# Designing a minibinder against FdhE

The target was the bacterial formate dehydrogenase accessory protein FdhE.

Target sequence: MVAKSDWTEGYCPICGKEPKIGEIRKDEEGKRYLFCHQCGFKWYFYRIKCPFCGNDEQQSLAYFEVEGEERYRVDVCNKCWRYIKTVELPKSSEEPNMDVEDIATLHLDMIAYDEGYN

Starting binder sequence: NELRERLEFFLEMFIEKILEAIISIFLRAIRNGRDAEEIIEAFEEIFKAIEYDIERAMRIMFGRSSIRKHGNGEPYRRYGRLRIRLHKYNQQ

Folding the sequences together gives this model.
């Protein structure tokens, strides 16, 4: 299966599992890619849409960040109350190890938990 | 009671993510034939990431959030020393 413009679902096109973390690439005009929780596969997904429930109503979508740590943000959905951490990559940056990025940002998971997201 | 629930969430999450990272390191090493030095470097990167983040996680665990304002009047939420900025997509 080609996991490019033909795949529009929020779950992994290879194994069907949920995404673990996402990235936004400035050198691709801000396109968002998701990384599979299980196999680590990377696929494109619309930035203003919840990958868990498919909600695309902008007024029910948001994100937050810690001032001074704008490399990371937390995208949230106010319809299903799920969240996903997202790494904002500058132009020409090498892709980071997403397992490292995920564990380096546990404070964001705690904030999301306190705000009522899963 | 509330602190206990937050601690349990943190520990469960921390253990899960550590196990995932460790498993990922070994699976990549097997798939790519990496040597012991490359595996050790991957573990060091994980431990450095944990060390960097643990202070912030503890401040959130023991702290209370509040809504504050910048000098320009824009609201923000604060977790101890951490200031949280919320962004909404619907801007007219």
């Amino acid at each position: 299966m080609v996991a490019k413009s033909d795949w529009t679902e929020g779950y992994c096109p290879i194994c069907g599992k949920e995404p673990k973390i996402g990235e936004i690439r400035k050198d691709e005009e801000g396109k968002r890619y998701l990384f599979c929780h299980q196999c680590g596969f990377k696929w494109y997904f619309y930035r203003i849409k919840c990958p868990f429930c498919g909600n695309d109503e902008q007024q029910s979508l948001a994100y937050f960040e810690v001032e001074g740590e704008e490399r990371y943000r937390v995208d949230v959905c106010n319809k299903c109350w799920r969240y996903i951490k997202t790494v904002e990559l500058p132009k020409s940056s090498e892709e980071p190890n997403m397992d490292v990025e995920d564990i380096a940002t546990l404070h964001l998971d705690m904030i999301a938990y306190d705000e009522g997201y899963n | 009671n509330e602190l206990r629930e937050r601690l349990e969430f943190f520990l469960e999450m921390f253990i899960e993510k550590i196990l995932e990272a460790i498993i990922s390191i070994f699976l990549r090493a097997i798939r790519n034939g990496r040597d012991a030095e490359e595996i050790i470097e991957a573990f060091e990167e994980i431990f450095k990431a944990i060390e960097y983040d643990i202070e912030r996680a503890m401040r959130i665990m023991f702290g209370r959030s509040s809504i504050r304002k910048h000098g320009n009047g824009e609201p923000y939420r604060r977790y101890g020393r951490l200031r949280i900025r919320l962004h909404k997509y619907n801007q007219q």

All structures and outcomes described here were predicted by computation, not measured.

## Step 1: Glu20Asn and Ile84Lys

In the starting binder, the first reference, Glu20 of helix 1 lay near the like-charged target Asp102, and Ile84 of strand 3 touched target Phe64 and Val66. The swaps left the score essentially level and were not kept. Asn20 grazed target Asp99, while Lys84 found no lasting partner. Relief of repulsion may have offset the lost hydrophobic contacts.

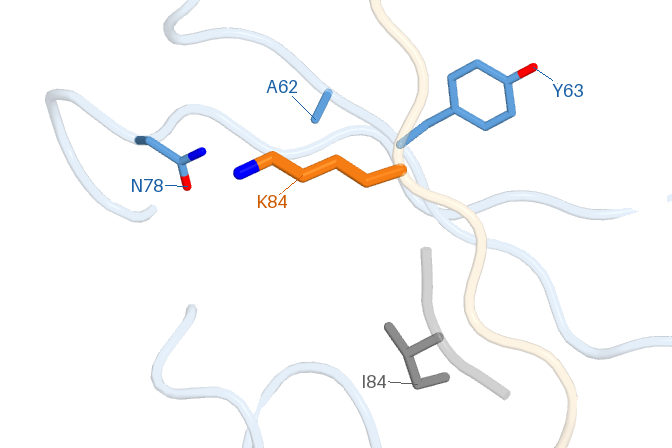
Ile84Lys near target Ala62, Tyr63 and Asn78, with the old binder overlaid on the new pose (old side chain gray, new orange, target blue). Throughout, dashed lines are the polar contacts of just the one model drawn; the discussion ignores those that don't recur across predictions.

## Step 2: Arg56Ile and Arg77Lys

Arg56 in binder helix 2 touched target His107 and formed a salt bridge with Glu69; Arg77 in strand 2 paired with target Glu115. The variant was inferior by the score. Lys77 preserved its salt bridge, but Ile56 retained only the His107 contact, making the lost charge pair the likelier cause.

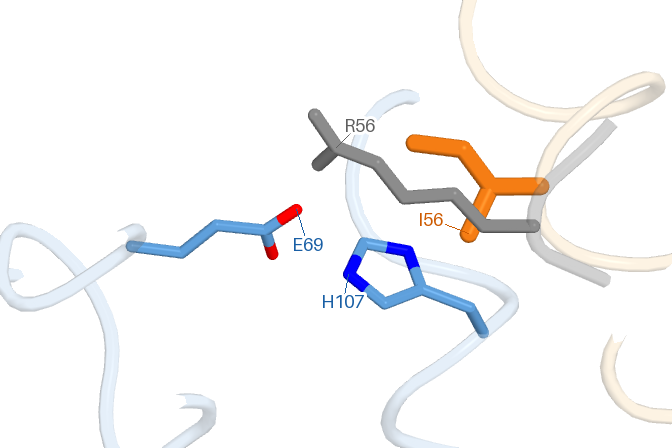
Arg56Ile beside target Glu69 and His107.

## Step 3: Arg56Gln and Tyr79Phe

Binder Arg56, the partner of target Glu69, changed along with Tyr79 of strand 2, which touched target Ile111 and Asp114 and hydrogen-bonded to Glu115. By the score, this pair was inferior. Gln56 offered Glu69 a neutral hydrogen bond, and Phe79 kept its neighbors but lacked the bonding hydroxyl. A need for positive charge at position 56 would fit both this step and the previous one, though neither isolated it.

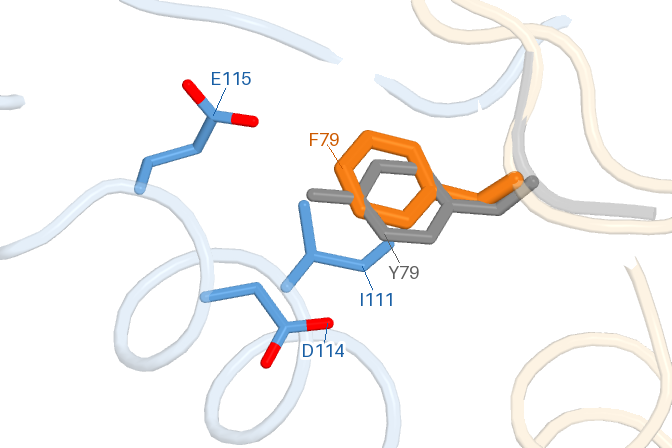
Tyr79Phe with target Ile111, Asp114 and Glu115.

## Step 4: Ile46Gln

Ile46 in binder helix 2 rested against target Val100 and Ile103. Glutamine proved inferior. It reached only Val100, and binder Glu45 lost its own contact with that valine. A polar amide probably suited this hydrophobic patch less well than a branched hydrocarbon.

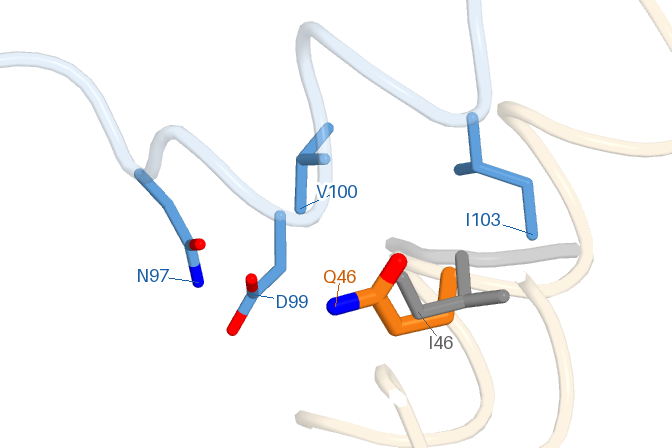
Ile46Gln near target Asn97, Asp99, Val100 and Ile103.

## Step 5: Leu86Ala

Leu86 in binder strand 3 only brushed target Ala62, Tyr63 and Phe64. Shortening it made little difference to the score, so the reference stood. Ala86 still skimmed the two aromatic residues, suggesting that the larger side chain had contributed little.

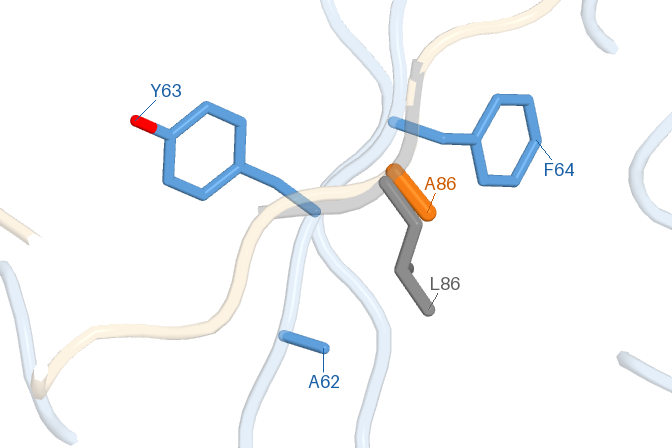
Leu86Ala alongside target Ala62, Tyr63 and Phe64.

## Step 6: Lys17Asn and Ala21His

In binder helix 1, Lys17 formed a salt bridge with target Asp102 and touched Leu106, while Ala21 scarcely reached target Asp99. The result was inferior to the reference. His21 met target His37 and Ile103 and hydrogen-bonded to Asp99 and Asp102, but Asn17 made only glancing contacts. Losing a positive charge beside this acidic surface may have outweighed the histidine's additions.

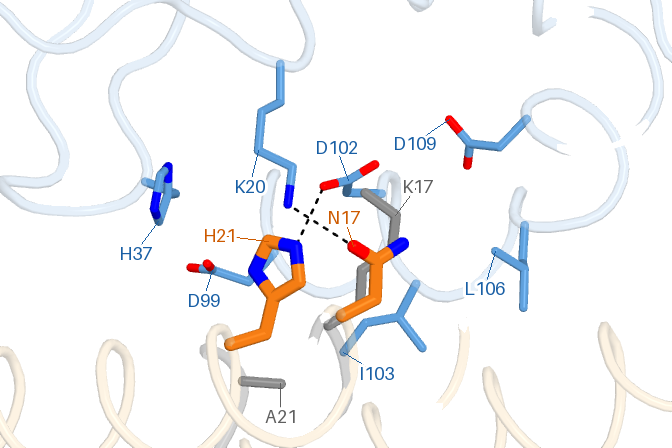
Lys17Asn and Ala21His among target His37, Asp99, Asp102, Ile103 and Leu106.

## Step 7: Tyr52Leu and Asn90Gln

Tyr52 in binder helix 2 lightly touched target Glu69, and the binder's loop residue Asn90 lay against target Gln59. The variant scored on a par with the reference and was set aside. Leu52 had no persistent contact, while Gln90 stayed against Gln59. Neither original side chain appeared essential.

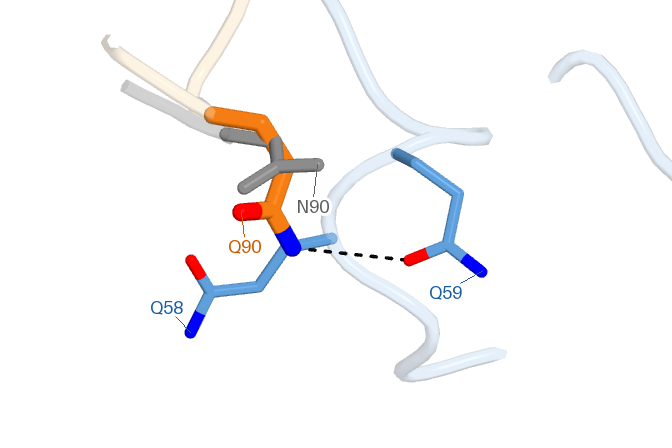
Asn90Gln next to target Gln58 and Gln59.

## Step 8: Lys17Arg

Binder Lys17 paired with target Asp102 and touched Leu106, close to the target's positive Lys85. Arginine was superior by the score, and this design became the reference. Arg17 bridged both Asp102 and Asp109 of the target and kept the Leu106 contact. Its broad guanidinium group probably served the two carboxylates well enough to outweigh repulsion from target Lys20 and Lys85.

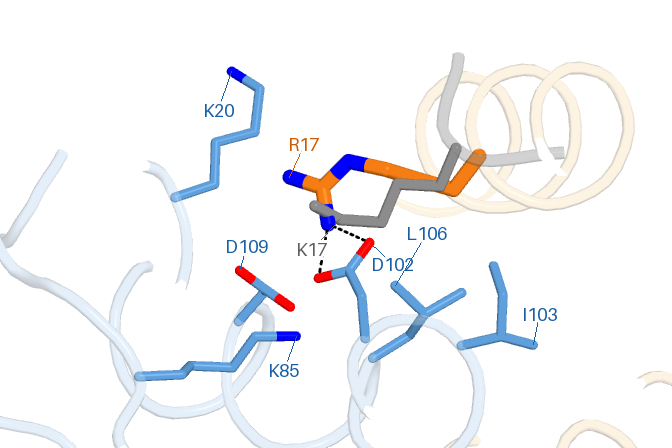
Lys17Arg amid target Lys20, Lys85, Asp102, Leu106 and Asp109.

## Step 9: Arg6Asn and Leu82Phe

Arg6 in binder helix 1 formed a salt bridge with target Asp114, and Leu82 in strand 3 now only grazed target Val66. Together the swaps were far inferior. Phe82 settled against Val66, but Asn6 lost hold of the target, and binder Ile84 parted from target Ile111. The broken salt bridge was a plausible cause, although the bulky ring might also have disturbed the strand.

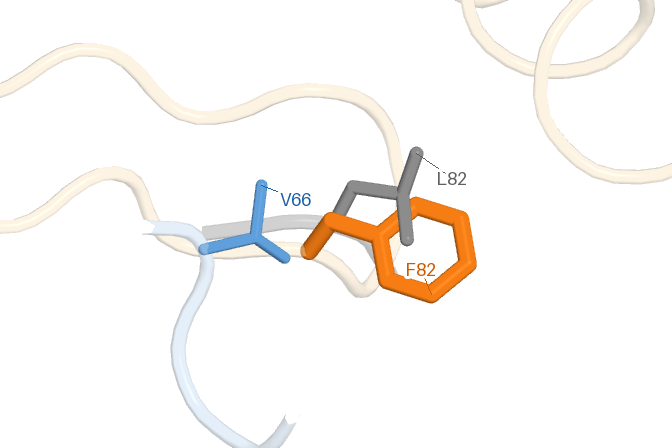
Leu82Phe beside target Val66.

## Step 10: Ala21Arg and Ser24Gln

In binder helix 1, Ala21 now touched target Ile103, while Ser24 had no stable partner. The score rated this design superior, and both swaps entered the reference. Arg21 formed a salt bridge with target Asp102, hydrogen-bonded to His37 and lay along Asp99 and Ile103. Gln24 merely brushed target His37, Gln38 and Asp99. Arginine's longer reach seemed the likelier benefit, but neither swap was tested alone.

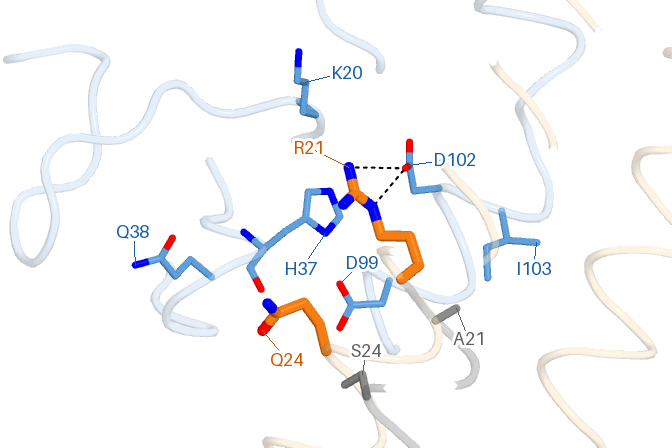
Ala21Arg and Ser24Gln with target His37, Gln38, Asp99, Asp102 and Ile103.

## Step 11: Ile25Val

Ile25 in binder helix 1 leaned on target Asp99. The score hardly moved with valine, and isoleucine was retained. Val25 made the same contact, so the extra carbon was apparently dispensable.

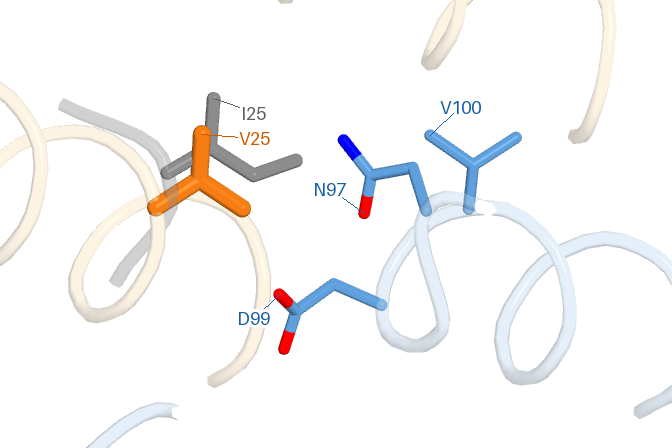
Ile25Val near target Asn97, Asp99 and Val100.

## Step 12: Ala57Glu and Met61Glu

In binder helix 2, Ala57 lay at the fringe of target His107 and Met110, and Met61 touched that same methionine. The two glutamates gave an inferior design. Glu57 pressed against both target residues, whereas Glu61 disengaged; binder Phe14 also lost its contact with Met110. Charged groups were probably costly around this nonpolar side chain.

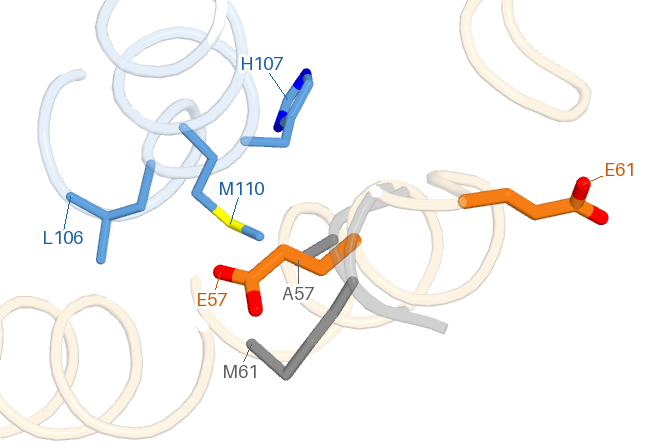
Ala57Glu and Met61Glu facing target Leu106, His107 and Met110.

## Step 13: Arg21Met and Ile50Pro

Binder Arg21 engaged target His37, Asp99, Asp102 and Ile103, while Ile50 in helix 2 only just reached Ile103. This variant was far inferior by the score. Its placement on the target was too uncertain for contacts to be assigned. Proline lacks the backbone amide hydrogen that a helix uses and may have disrupted helix 2, though the loss of arginine could also have contributed.

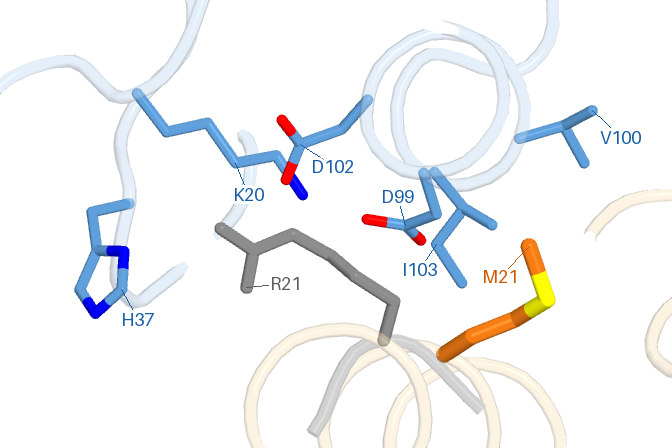
Arg21Met with target His37, Asp99, Asp102 and Ile103.

## Step 14: Phe14Trp and Arg21Glu

In binder helix 1, Phe14 touched target Leu106 and Met110, and Arg21 bonded to target His37 and Asp102. The variant roughly tied with the reference and was not adopted. Trp14 kept both hydrophobic contacts. Glu21 lost arginine's bonds but still touched target Ile103 and the like-charged Asp99. The contacts did not readily explain this tolerance: perhaps reach mattered more than charge at position 21, or tryptophan compensated.

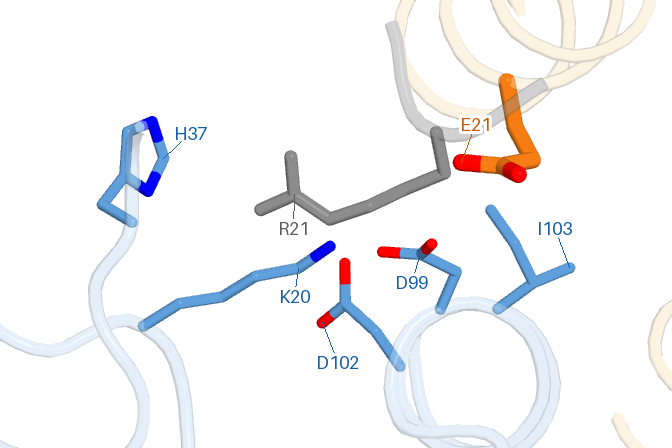
Arg21Glu among target His37, Asp99, Asp102 and Ile103.

## Step 15: Arg6Tyr and Asp53His

Binder Arg6 paired with target Asp114. Asp53 in binder helix 2 hydrogen-bonded to the backbone of target Leu106 and His107, and to the His107 side chain. The swaps were inferior by a wide margin. Tyr6 replaced the salt bridge with a hydrogen bond, and His53 only skimmed target Ile103 and Ala104. Either loss could have mattered; a compact carboxylate is well suited to accepting bonds from backbone amides.

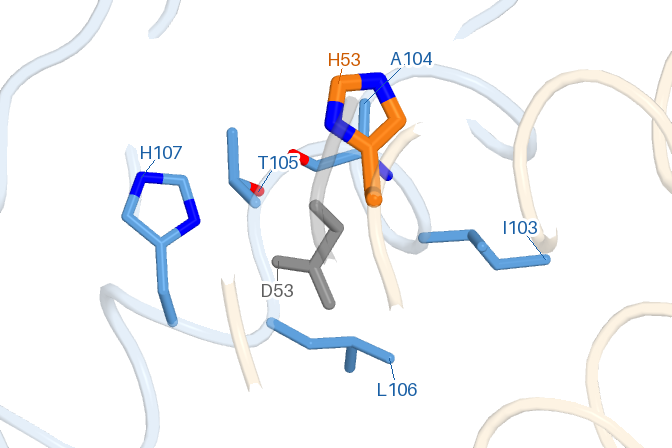
Asp53His beside the target segment from Ile103 to His107.

## Step 16: Phe10Leu and Arg68Glu

Phe10 in binder helix 1 touched target Met110 and Tyr113, whereas Arg68 in strand 1 had no regular target partner. The pair was superior by the score and passed into the reference. Leu10 kept the same neighbors, and Glu68 remained unengaged. Binder Met13 and Ala57 gained contact with Met110, as did binder Arg6 with Tyr113. The smaller leucine may have let the helices settle closer, but an indirect effect of Glu68 remained possible.

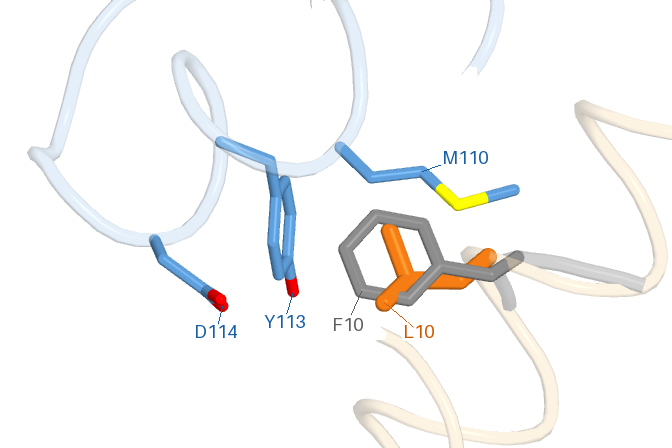
Phe10Leu with target Met110, Tyr113 and Asp114.

## Step 17: Ile60Val

Ile60 in binder helix 2 contacted target His107, Met110 and Ile111. Valine was neither clearly superior nor inferior, leaving the reference unchanged. It lost His107 but kept the two hydrophobic partners, which seemed sufficient.

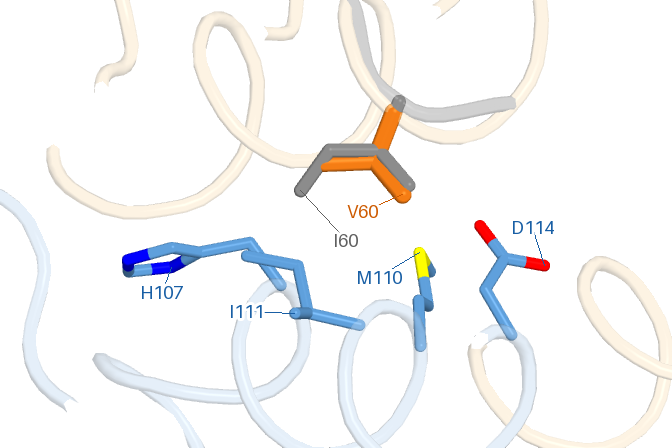
Ile60Val near target His107, Met110, Ile111 and Asp114.

## Step 18: Ile18Val and Asp53Asn

Ile18 in binder helix 1 touched target Leu106, and binder Asp53 bonded to the backbone of Leu106 and His107. The score placed this variant as inferior. Val18 made only faint contacts. Asn53 kept a bond to the His107 side chain, but its backbone bonding moved to target Ala104. As in step 15, losing the carboxylate's bonds was a likely cost, although the shorter valine might have shared responsibility.

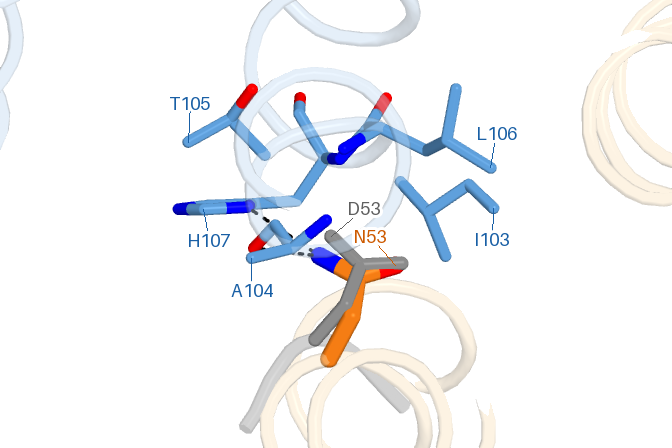
Asp53Asn along the target segment from Ile103 to His107.

## The final design

The best design came from step 16 and carried Phe10Leu, Lys17Arg, Ala21Arg, Ser24Gln and Arg68Glu. It was far superior to the starting binder by the score, and its interface was predicted with confidence.

Final binder sequence: NELRERLEFLLEMFIERILERIIQIFLRAIRNGRDAEEIIEAFEEIFKAIEYDIERAMRIMFGRSSIEKHGNGEPYRRYGRLRIRLHKYNQQ

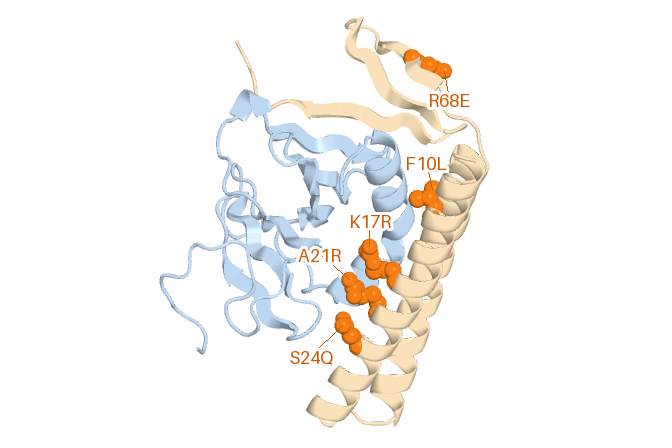
The whole final complex, with the target pale blue, the binder pale orange and side chains that differ from the start as orange spheres.

## What the predictions favored against FdhE

The predictions favored positive side chains facing the target's acidic residues. The clearest case was binder Arg17, spanning target Asp102 and Asp109. Paired swaps also supported binder Arg6 opposite target Asp114 and binder Arg56 opposite target Glu69. Binder Arg21 was favored together with Gln24, though its charge was not shown to be necessary. At binder position 53, the preference appeared to be for aspartate, bonded to the backbone of target Leu106 and His107.

Hydrophobic contacts carried much of the remaining modelled interface. Binder position 46 favored isoleucine over glutamine near target Val100 and Ile103, while binder Leu10, Met13, Phe14, Ala57, Ile60 and Met61 surrounded target Met110. Binder Arg83, Arg85 and His87 paired backbone to backbone with target Glu67, Glu65 and Tyr63, although no swap tested them.

Smaller nonpolar residues were tolerated at binder positions 25, 60 and 86. The predictions argued, mostly through paired swaps, against removing the salt bridges at positions 6, 17 and 56, replacing Asp53, placing glutamates beside target Met110, or putting proline within helix 2.